Reading a nanobody interface on an Mth938-like domain-containing protein, one edit at a time

The target is Mth938-like domain-containing protein, and the chain shown may be only one domain of it. The binder is a nanobody, a single antibody domain of 121 residues that reaches its target mainly through three loops, CDR1, CDR2 and CDR3. Both chains are numbered straight through from their first residue, not by an antibody scheme. Every structure and every effect on binding described here is computed by a prediction model, not measured in a laboratory, so whether any of these designs really binds is unknown.

Target sequence: MKITHYSFGKIVINGNEYTQDIIVFHDSVFPSWWRKQGHSLCIEDLGEVLKKDVKILVVGTGAYERMQVPQSLIEELKQRGIETFVYETEKAVAVFNQLLAEGKAVAGAFHLTC

Starting binder sequence: QVQLVESGGGLVQAGGSLRLSCTASGYSLSLFSNAWYRQAPGKERELVAAIGTSGRTYYADSVKGRFTISRDNTKNTVSLQMDSLKPEDTAVYYCNARSNSYYEGISGDFWGQGTQVTVSS

Modelled complex:
């Protein structure tokens, strides 16, 4: 699994183009990722991550960081054994690719637009 | 603590122009994604324009081609040039600076008090 391109509103993963928000795992994708509140991430949005043996979550907050990631969510994920890294999406993609290449149990949750 | 102060609002006739400015104290605006929002009476606050840390810009469809967001890092200001103003642009305009990078020690969501823009027909 490798993300080969990201631009505003578009991500390319293993040659497939996606234009909606997405969760990416080492061996699969969860496309058309929809959040309960579009501007703020909550634990209910991460059910697909919690189903898998993920130890690191990289969150892309959008090109202009318009999706918020509350401190309380980061703390809850840590209590569940998941370390969370938060960046604007371009950097989040780069960090995800690096951690995946290092063999880490990483997932990426990416907001593709604002 | 970051403080944001908006200025440049006022009353203008339709077709006219205004330039809003947002000056920050505390930290450099270049460390944040910056945005202008607006809120008309009885409506929800909406994103108008944004500028990322790289300088890339975003505009809502309703203002694209008429509004220009810019940042001057030497003056620590973010500006919104508003041309071809319409009565529908009447709102309180708010400056926002946001960073979600909690692990880097710089995080927050800061808002100005707002500046009124009124466009008469």
């Amino acid at each position: 699994m490798k993300i080969t391109h990201y631009s505003f509103g578009k991500i390319v993963i293993n040659g497939n183009e996606y234009t909606q928000d997405i969760i990416v795992f080492h061996d699969s994708v969860f496309p058309s990722w929809w959040r309960k509140q579009g501007h703020s991430l909550c634990i209910e949005d991460l059910g697909e991550v919690l189903k898998k043996d993920v130890k690191i979550l990289v969150v892309g907050t959008g090109a202009y960081e318009r999706m918020q990631v509350p401190q309380s969510l980061i703390e809850e994920l840590k209590q569940r054994g998941i370390e969370t890294f938060v960046y604007e999406t371009e950097k989040a993609v780069a960090v995800f690719n690096q951690l995946l290449a290092e063999g880490k149990a990483v997932a990426g949750a990416f907001h593709l637009t604002c | 603590q970051v403080q944001l102060v908006e200025s440049g609002g006022g009353l203008v006739q339709a077709g006219g122009s205004l330039r809003l400015s947002c000056t920050a104290s505390g930290y450099s605006l270049s460390l944040f994604s910056n945005a202008w929002y607006r809120q008309a009476p009885g409506k929800e606050r909406e994103l108008v324009a944004a500028i990322g840390t790289s300088g890339r810009t975003y505009y809502a469809d309703s203002v694209k081609g008429r509004f220009t967001i810019s940042r001057d890092n030497t003056k620590n200001t973010v500006s919104l040039q508003m041309d071809s103003l319409k009565p529908e642009d009447t709102a309180v305009y708010y400056c926002n600076a946001r960073s979600n990078s909690y692990y880097e020690g710089i995080s927050g969501d800061f808002w100005g008090q707002g500046t009124q823009v009124t466009v008469s027909s």

The site is built largely from a target loop, Tyr64 to Val69, which offers an aromatic ring, an acid (Glu65), a base (Arg66) and a polar amide (Gln68). Around it lie Phe8, His39 and Cys114 in other loops, Gln71 and Ile74 on a helix, and Phe85, Val86 and Tyr87 on a strand. It is a mixed surface, partly greasy and partly charged. In the starting model, the binder's CDR1 and CDR2 sit over Tyr64 and Glu65, while CDR3 runs along Arg66, Gln68, Val69 and Tyr87. Each mutant below is built on the running best, which at first is the starting design.

What happens if three CDR3 residues change together, R98N + S99N + Y103L? The mutant is predicted to bind worse than the running best, which stays as it is. In the running best, the binder's Arg98 lies against the target's Arg66 and Gln68 and its side chain hydrogen-bonds to the backbone of Arg66, although two positive charges sit close together there. Ser99 only grazes Glu65, and Tyr103 both stacks against and hydrogen-bonds to Tyr87. The model gives no trustworthy placement for the replacements. Leucine cannot make tyrosine's hydrogen bond, which may contribute, but the three edits cannot be separated.

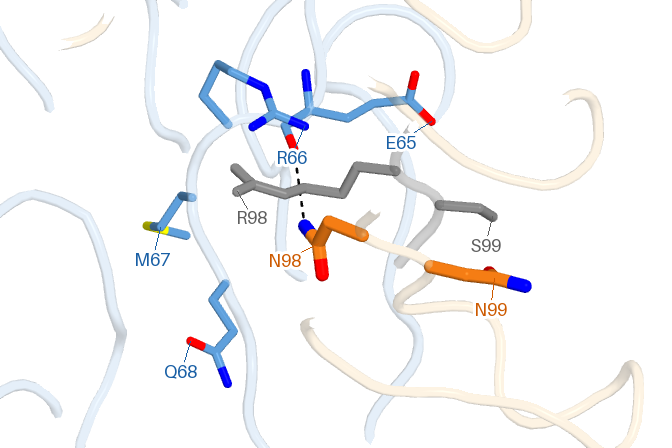
R98N and S99N in close-up, with the old side chains gray, the new ones orange and the target's Glu65, Arg66, Met67 and Gln68 blue. Throughout, dashed lines are the polar contacts of just the one model drawn; the description keeps to bonds found in a majority of the models.

Can CDR2 take two extra aromatic rings while CDR3 loses one hydroxyl, as in G52Y + R56Y + Y103F? Predicted binding is far weaker, and none of these edits is kept. The binder's Gly52 and Arg56 merely skim the target's Tyr64 before the change, and Tyr103 holds Tyr87 by contact and a hydrogen bond. Phenylalanine keeps the ring but not the hydroxyl, and tyrosine is much larger than glycine. Either difference might matter; with no dependable pose for the mutant, the contacts cannot say which.

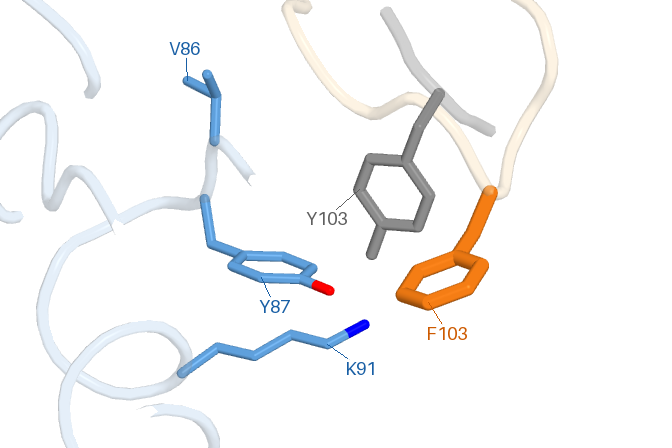
Y103F laid onto the earlier design's pose, near the target's Val86, Tyr87 and Lys91.

How does the interface respond to I51P + R98K + S101F + Y102L, one edit in CDR2 and three in CDR3? By the score the mutant is far inferior, so the starting design remains the running best. There, the binder's Tyr102 leans on the target's Ile74 and its side chain hydrogen-bonds to the backbone of Val69, while Arg98 reaches Arg66 and Gln68. Ile51 and Ser101 touch the target only lightly. Leucine is greasy but cannot form tyrosine's hydrogen bond, a plausible part of the loss. Four simultaneous edits leave the blame shared.

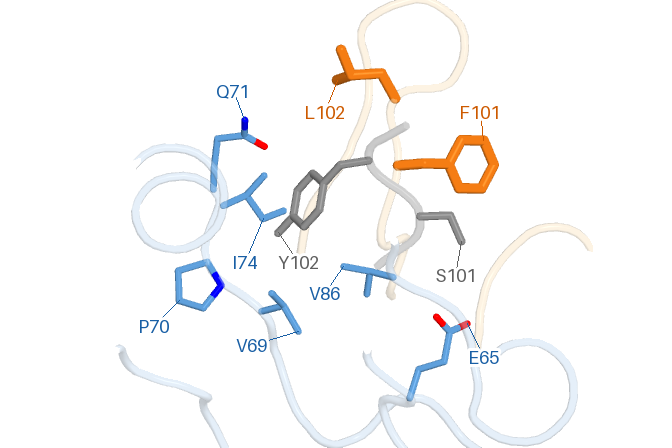
Y102L and S101F laid onto the earlier design's pose, with the target's Glu65, Val69, Pro70, Gln71, Ile74 and Val86.

What if all three loops change at once, through S33E + R56L + Y58I + N100H? This mutant comes out far behind in the prediction, and nothing is carried forward. The binder's Ser33, in CDR1, hydrogen-bonds to the target's Glu65 in the running best. Tyr58, in CDR2, covers Phe8, Tyr64 and Cys114, and Asn100, in CDR3, rests on Thr61 and Val86 while its backbone bonds to Glu65. Glutamate at 33 would bring a negative charge towards Glu65, so repulsion is a reasonable suspicion, though the mixture does not isolate it.

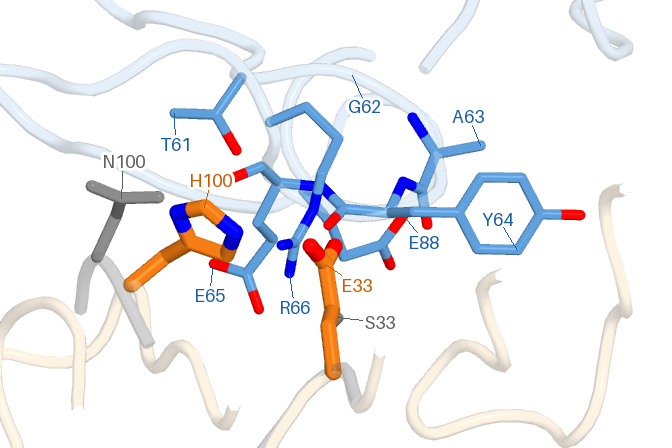
N100H and S33E laid onto the earlier design's pose, around the target's Thr61, Gly62, Ala63, Tyr64, Glu65, Arg66 and Glu88.

Does it matter which positive residue sits at position 56 of CDR2, if R56K is the only edit? The mutant is level with the running best in predicted binding, and the running best keeps its arginine. Both side chains do no more than graze the target's Tyr64. Charge is conserved and there is little contact to lose, which probably explains the flat result.

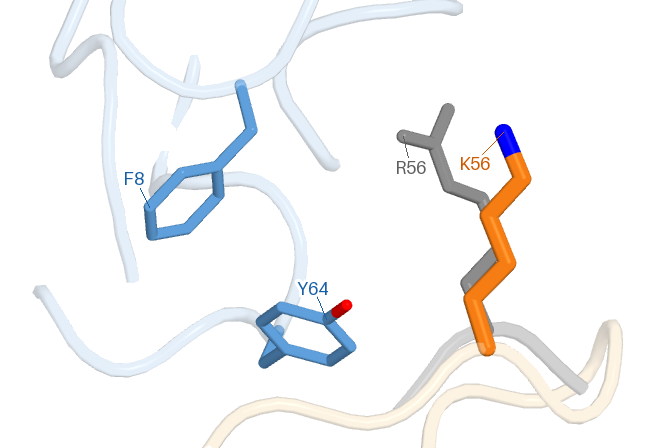
R56K beside the target's Phe8 and Tyr64.

Could a large aromatic residue late in CDR3 find something to hold, as in S107Y alone? The prediction shows essentially no change, and serine stays in the running best. Neither the binder's Ser107 nor its replacement Tyr107 makes a lasting contact with the target in this setting. A ring that reaches nothing is unlikely to add much.

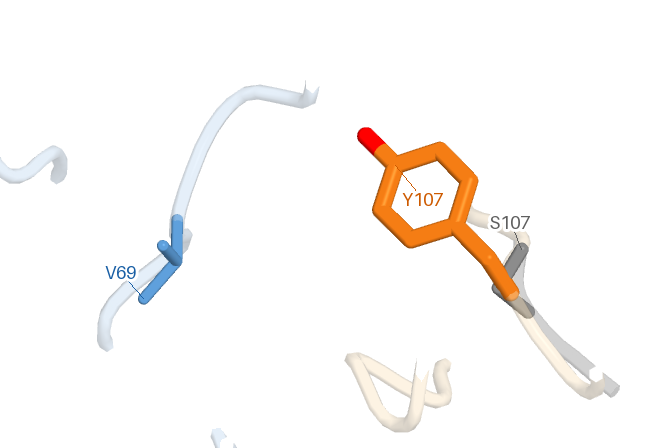
S107Y, with the target's Val69 nearby.

What about a wider ring at position 102, combined with changes at 56 and 109: R56S + Y102W + D109R? The mutant is predicted to bind far worse, and the running best is still the starting design. Before the edits, the binder's Tyr102 bonds to the backbone of the target's Val69 and touches Ile74, while Asp109, also in CDR3, hydrogen-bonds to Gln68. Tryptophan is bulkier than tyrosine, and arginine reverses the charge of aspartate. Either could disturb the fit, but no convincing pose comes back to settle it.

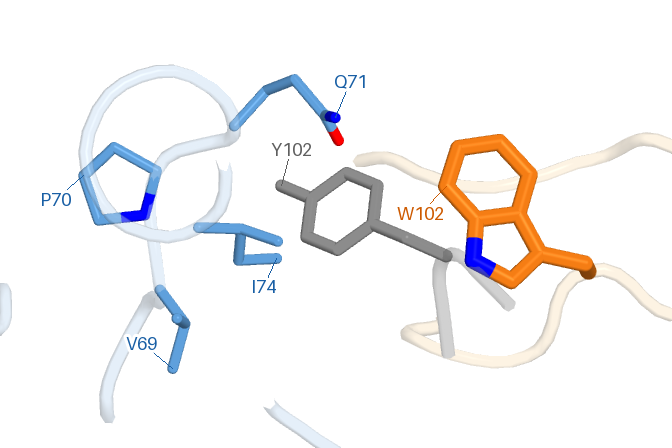
Y102W laid onto the earlier design's pose, near the target's Val69, Pro70, Gln71 and Ile74.

Now R56K and S107Y return in company with a new partner: what does R56K + Y103D + S107Y do? Predicted binding is stronger, and all three edits carry forward into a new running best. The binder's Lys56 now forms a salt bridge with the target's Glu90, and Tyr107 brushes Gln71. Asp103 gives up the old contacts with Tyr87 and gains no lasting one. Elsewhere the binder's Ser33 bonds to Arg66, Asn100 to Glu65, and Tyr102 spreads onto Gln71, while Asp109 loses its bond to Gln68. Opposite charges meeting at Lys56 may help. Since R56K and S107Y were each neutral alone, the gain could come from Y103D or from the combination.

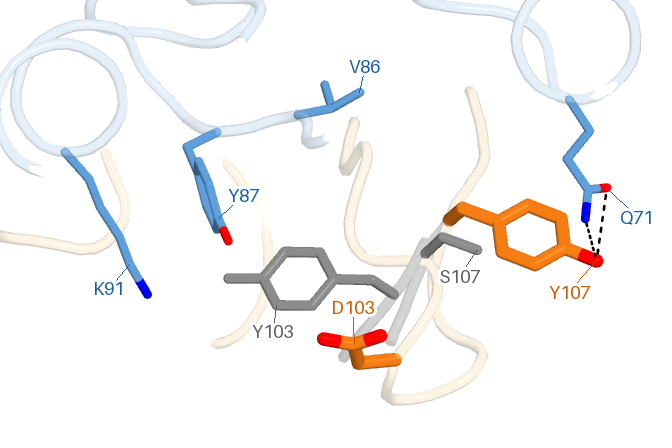
Y103D and S107Y, with the target's Gln71, Val86, Tyr87 and Lys91.

How much rests on one CDR2 tyrosine, if the only edit is Y58S? The mutant is far inferior by the score, and Tyr58 stays. In the running best this binder residue lies across the target's Phe8, Tyr64 and Cys114. Serine is small and has no ring, so it would leave much of that surface uncovered, the likeliest reason for the loss. Here the effect belongs to a single edit.

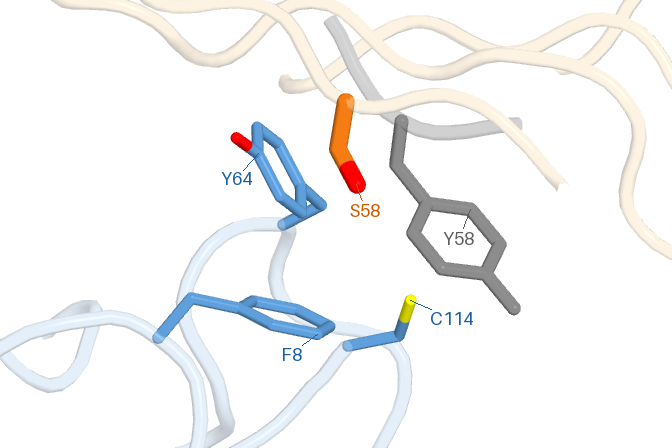
Y58S against the target's Phe8, Tyr64 and Cys114.

Would positive charge suit the same region, with T57N + Y58R + Y102R + G108K? Predicted binding is far weaker than the running best, which is unchanged. The binder's Thr57 uses its backbone to bond to the target's Tyr64, Tyr58 covers its greasy patch, Tyr102 reaches the backbone of Val69 and Gln71, and Gly108 only skims Gln68. Arginine is long but has no aromatic ring, so it is probably a poor stand-in for Tyr58. What each of the other edits costs cannot be told.

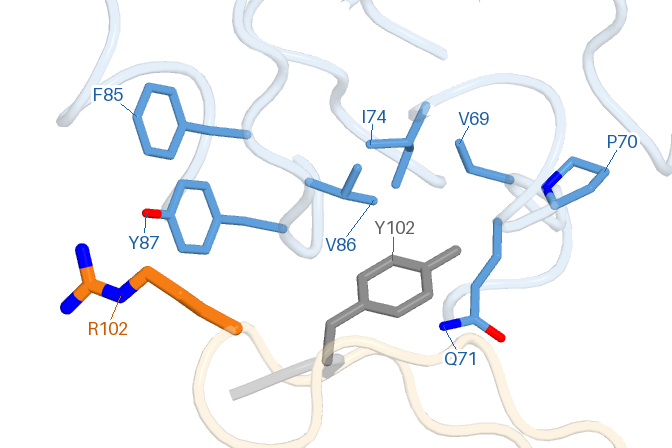
Y102R laid onto the earlier design's pose, among the target's Val69, Pro70, Gln71, Ile74, Phe85, Val86 and Tyr87.

Does lysine fare differently at 102, in S33T + Y58R + Y102K? This mutant, too, falls far behind in the prediction, and the running best stands. Its Ser33 makes hydrogen bonds to the target's Tyr64 and Arg66 and rests on Tyr64 and Glu65, so even threonine's extra methyl group changes a crowded spot. Y58R again removes the ring over Tyr64, which may be the heavier loss, though the three edits come as a package.

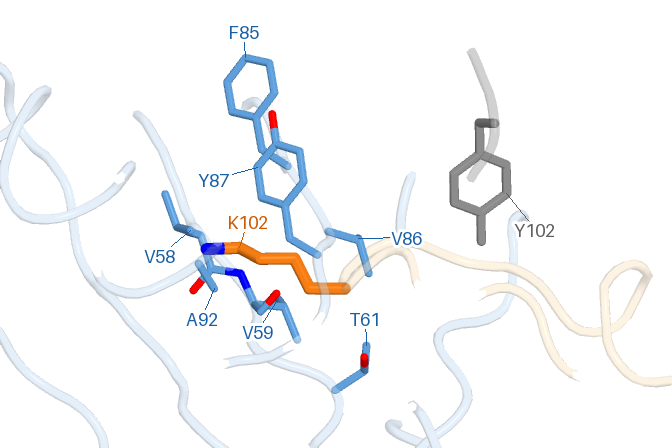
Y102K laid onto the earlier design's pose, with the target's Val58, Val59, Thr61, Phe85, Val86, Tyr87 and Ala92.

What does position 102 contribute by itself, if Y102Q is the only edit? The mutant scores about the same as the running best, which keeps tyrosine. The binder's Tyr102 bonds to the backbone of the target's Val69 and Gln71 and lies against Gln71 and Ile74; Gln102 has only faint contact with Ile74 and Val86. Many contacts vanish with little predicted cost, and the contacts do not explain why. The result does warn against blaming position 102 for the earlier group losses.

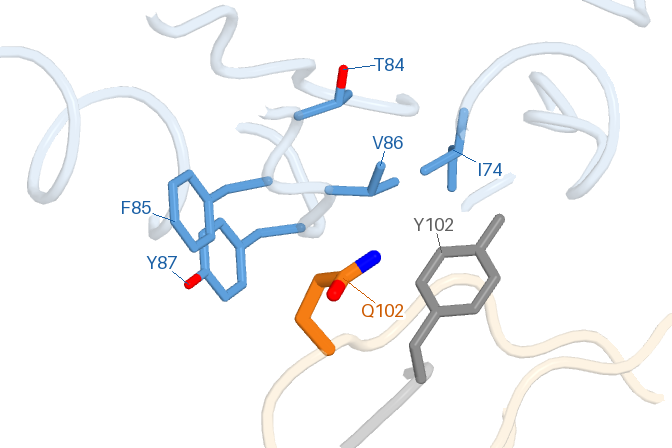
Y102Q, with the old binder laid onto the new pose, near the target's Ile74, Thr84, Phe85, Val86 and Tyr87.

Can a ring replace the charge at 98 while other rings are removed, as in Y58I + R98Y + Y102N + Y107N? The mutant is predicted to bind far worse, and no edit is adopted. In the running best, the binder's Arg98 lies along the target's Arg66 and Gln68, and Tyr107 lightly touches Gln71. Isoleucine at 58 is greasy but not aromatic, and may not cover the patch as Tyr58 does. Whether Tyr98 is harmful in itself remains open.

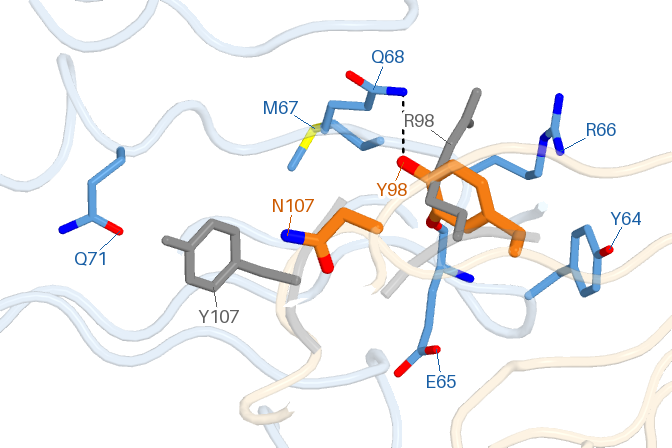
R98Y and Y107N, around the target's Tyr64, Glu65, Arg66, Met67, Gln68 and Gln71.

Is there room for a side chain at position 52 of CDR2, if G52Q is tested alone? By the score this mutant is far inferior, so glycine remains. The binder's Gly52 has only slight contact with the target's Tyr64, yet this one edit is enough to cost the model its confident pose. Glycine has no side chain and glutamine a sizeable one, so lack of space is the simplest inference.

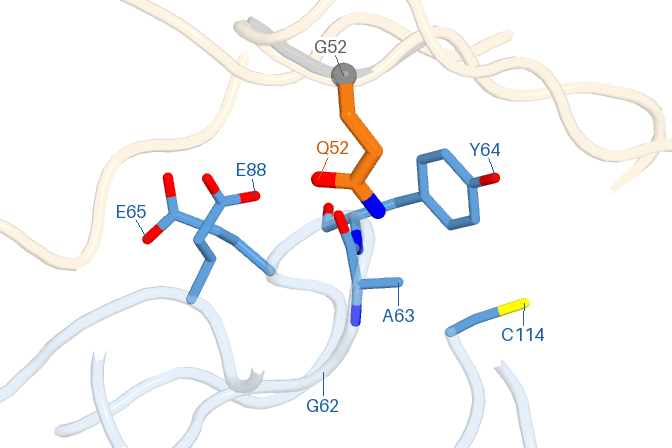
G52Q laid onto the earlier design's pose, near the target's Gly62, Ala63, Tyr64, Glu65, Glu88 and Cys114.

What does one extra carbon do near the end of CDR3, in D109E? Predicted binding is far stronger, and Glu109 joins the running best. At the edited position little is different: both acids just touch the target's Gln68. The visible gain is in CDR2, where Thr53 now bonds to Glu65 through both backbone and side chain. Against that, the binder's Ser33 and Ala50 leave Tyr64, and Leu47 leaves Arg66. The longer acid may let the binder settle differently, but the contacts do not account for so large an effect.

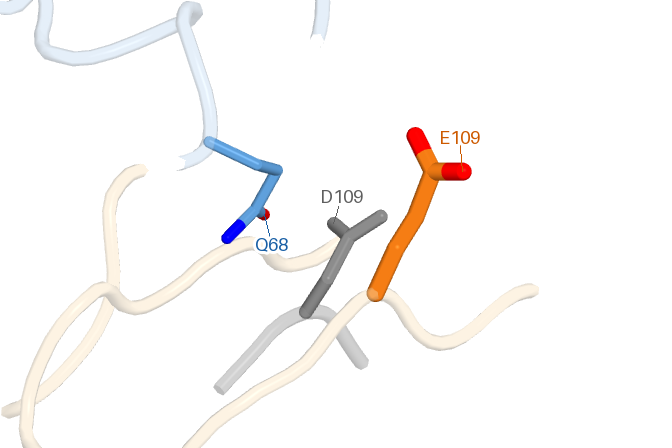
D109E beside the target's Gln68.

Is Arg98 worth its awkward closeness to a like charge, if R98A cuts it short? The mutant is predicted to bind worse, and arginine stays for now. The binder's Ala98 keeps only glancing contact with the target's Glu65, Arg66 and Gln68, and loses the bond to the backbone of Arg66. Ser99 also loses its backbone bond to Gln68, while Leu47 regains Arg66. Removing the repulsion does not pay for the lost reach, it seems.

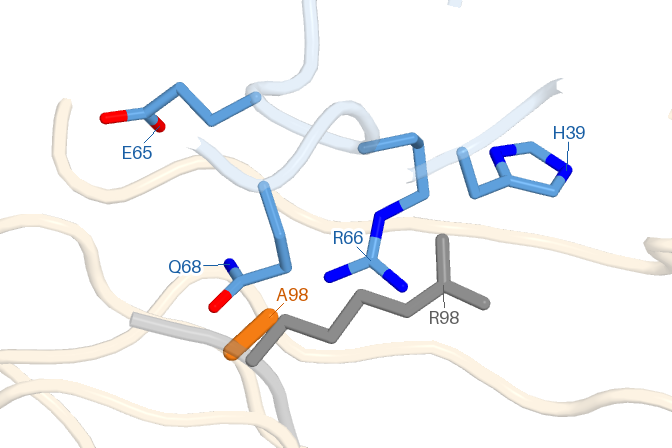
R98A, with the target's His39, Glu65, Arg66 and Gln68.

What if position 98 is uncharged but still bulky, within N34P + T53S + R98I + S101N? This mutant comes out ahead in the prediction, and all four edits are carried forward. The binder's Ile98 still rests on the target's Arg66 and Gln68 without placing a positive charge beside Arg66, a plausible advantage. Ser53 keeps both hydrogen bonds to Glu65, Pro34 grazes Arg66 as Asn34 did, and Asn101 makes no lasting contact. Ala35 and Leu47 now lie on Arg66, whereas Ser33 and Tyr37 lose bonds to it. The gain belongs to the group, not to Ile98 alone.

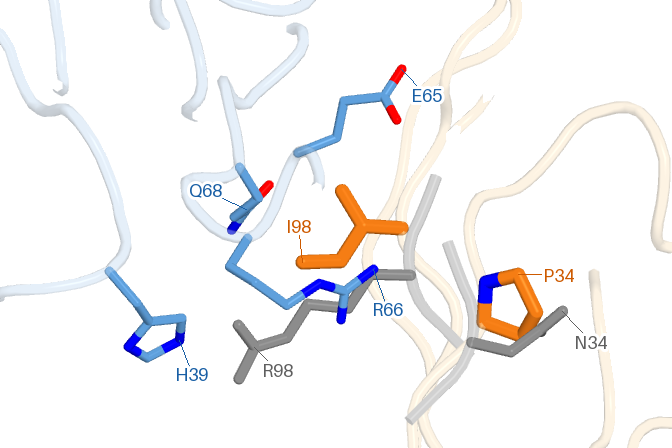
R98I and N34P, with the target's His39, Glu65, Arg66 and Gln68.

That last mutant is the best overall, and its predicted binding is far stronger than the starting design's. It carries N34P + T53S + R56K + R98I + S101N + Y103D + S107Y + D109E.

Best binder sequence: QVQLVESGGGLVQAGGSLRLSCTASGYSLSLFSPAWYRQAPGKERELVAAIGSSGKTYYADSVKGRFTISRDNTKNTVSLQMDSLKPEDTAVYYCNAISNNYDEGIYGEFWGQGTQVTVSS

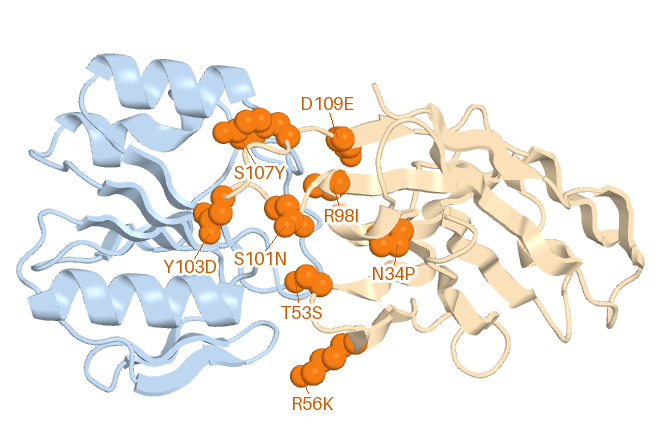
The whole complex, with the target pale blue, the binder pale orange and the side chains that differ from the start shown as orange spheres.

What, then, does this target want from a binder? The predictions favor an aromatic residue at 58, over the target's Tyr64 and Cys114: serine alone is far worse, and isoleucine and arginine appear only in groups that fail badly. They favor glycine at 52, where glutamine alone is costly. Near Glu65, small hydroxyl residues at 33 and 53 supply hydrogen bonds in the best model; a negative charge at 33 looks unwise, though it was only tried in company.

Beside the target's Arg66 and Gln68, position 98 seems to need bulk. Alanine is too short, and isoleucine succeeds within a group, so extra positive charge there appears unnecessary. At 109, the longer acid is clearly favored over aspartate, and in the best model Glu109 bonds to His39 and rests on Gln68. Asp103 now hydrogen-bonds to Tyr87, and Tyr107 lies on Gln71 and Ile74, but both arrived in a group. Position 102 is less strict than its contacts suggest, since glutamine alone is tolerated. Lysine and arginine are interchangeable at 56 when swapped alone.

The broad lesson is to keep the ring at 58, leave 52 bare, fill the space at 98 without adding positive charge, and test edits singly whenever a group fails.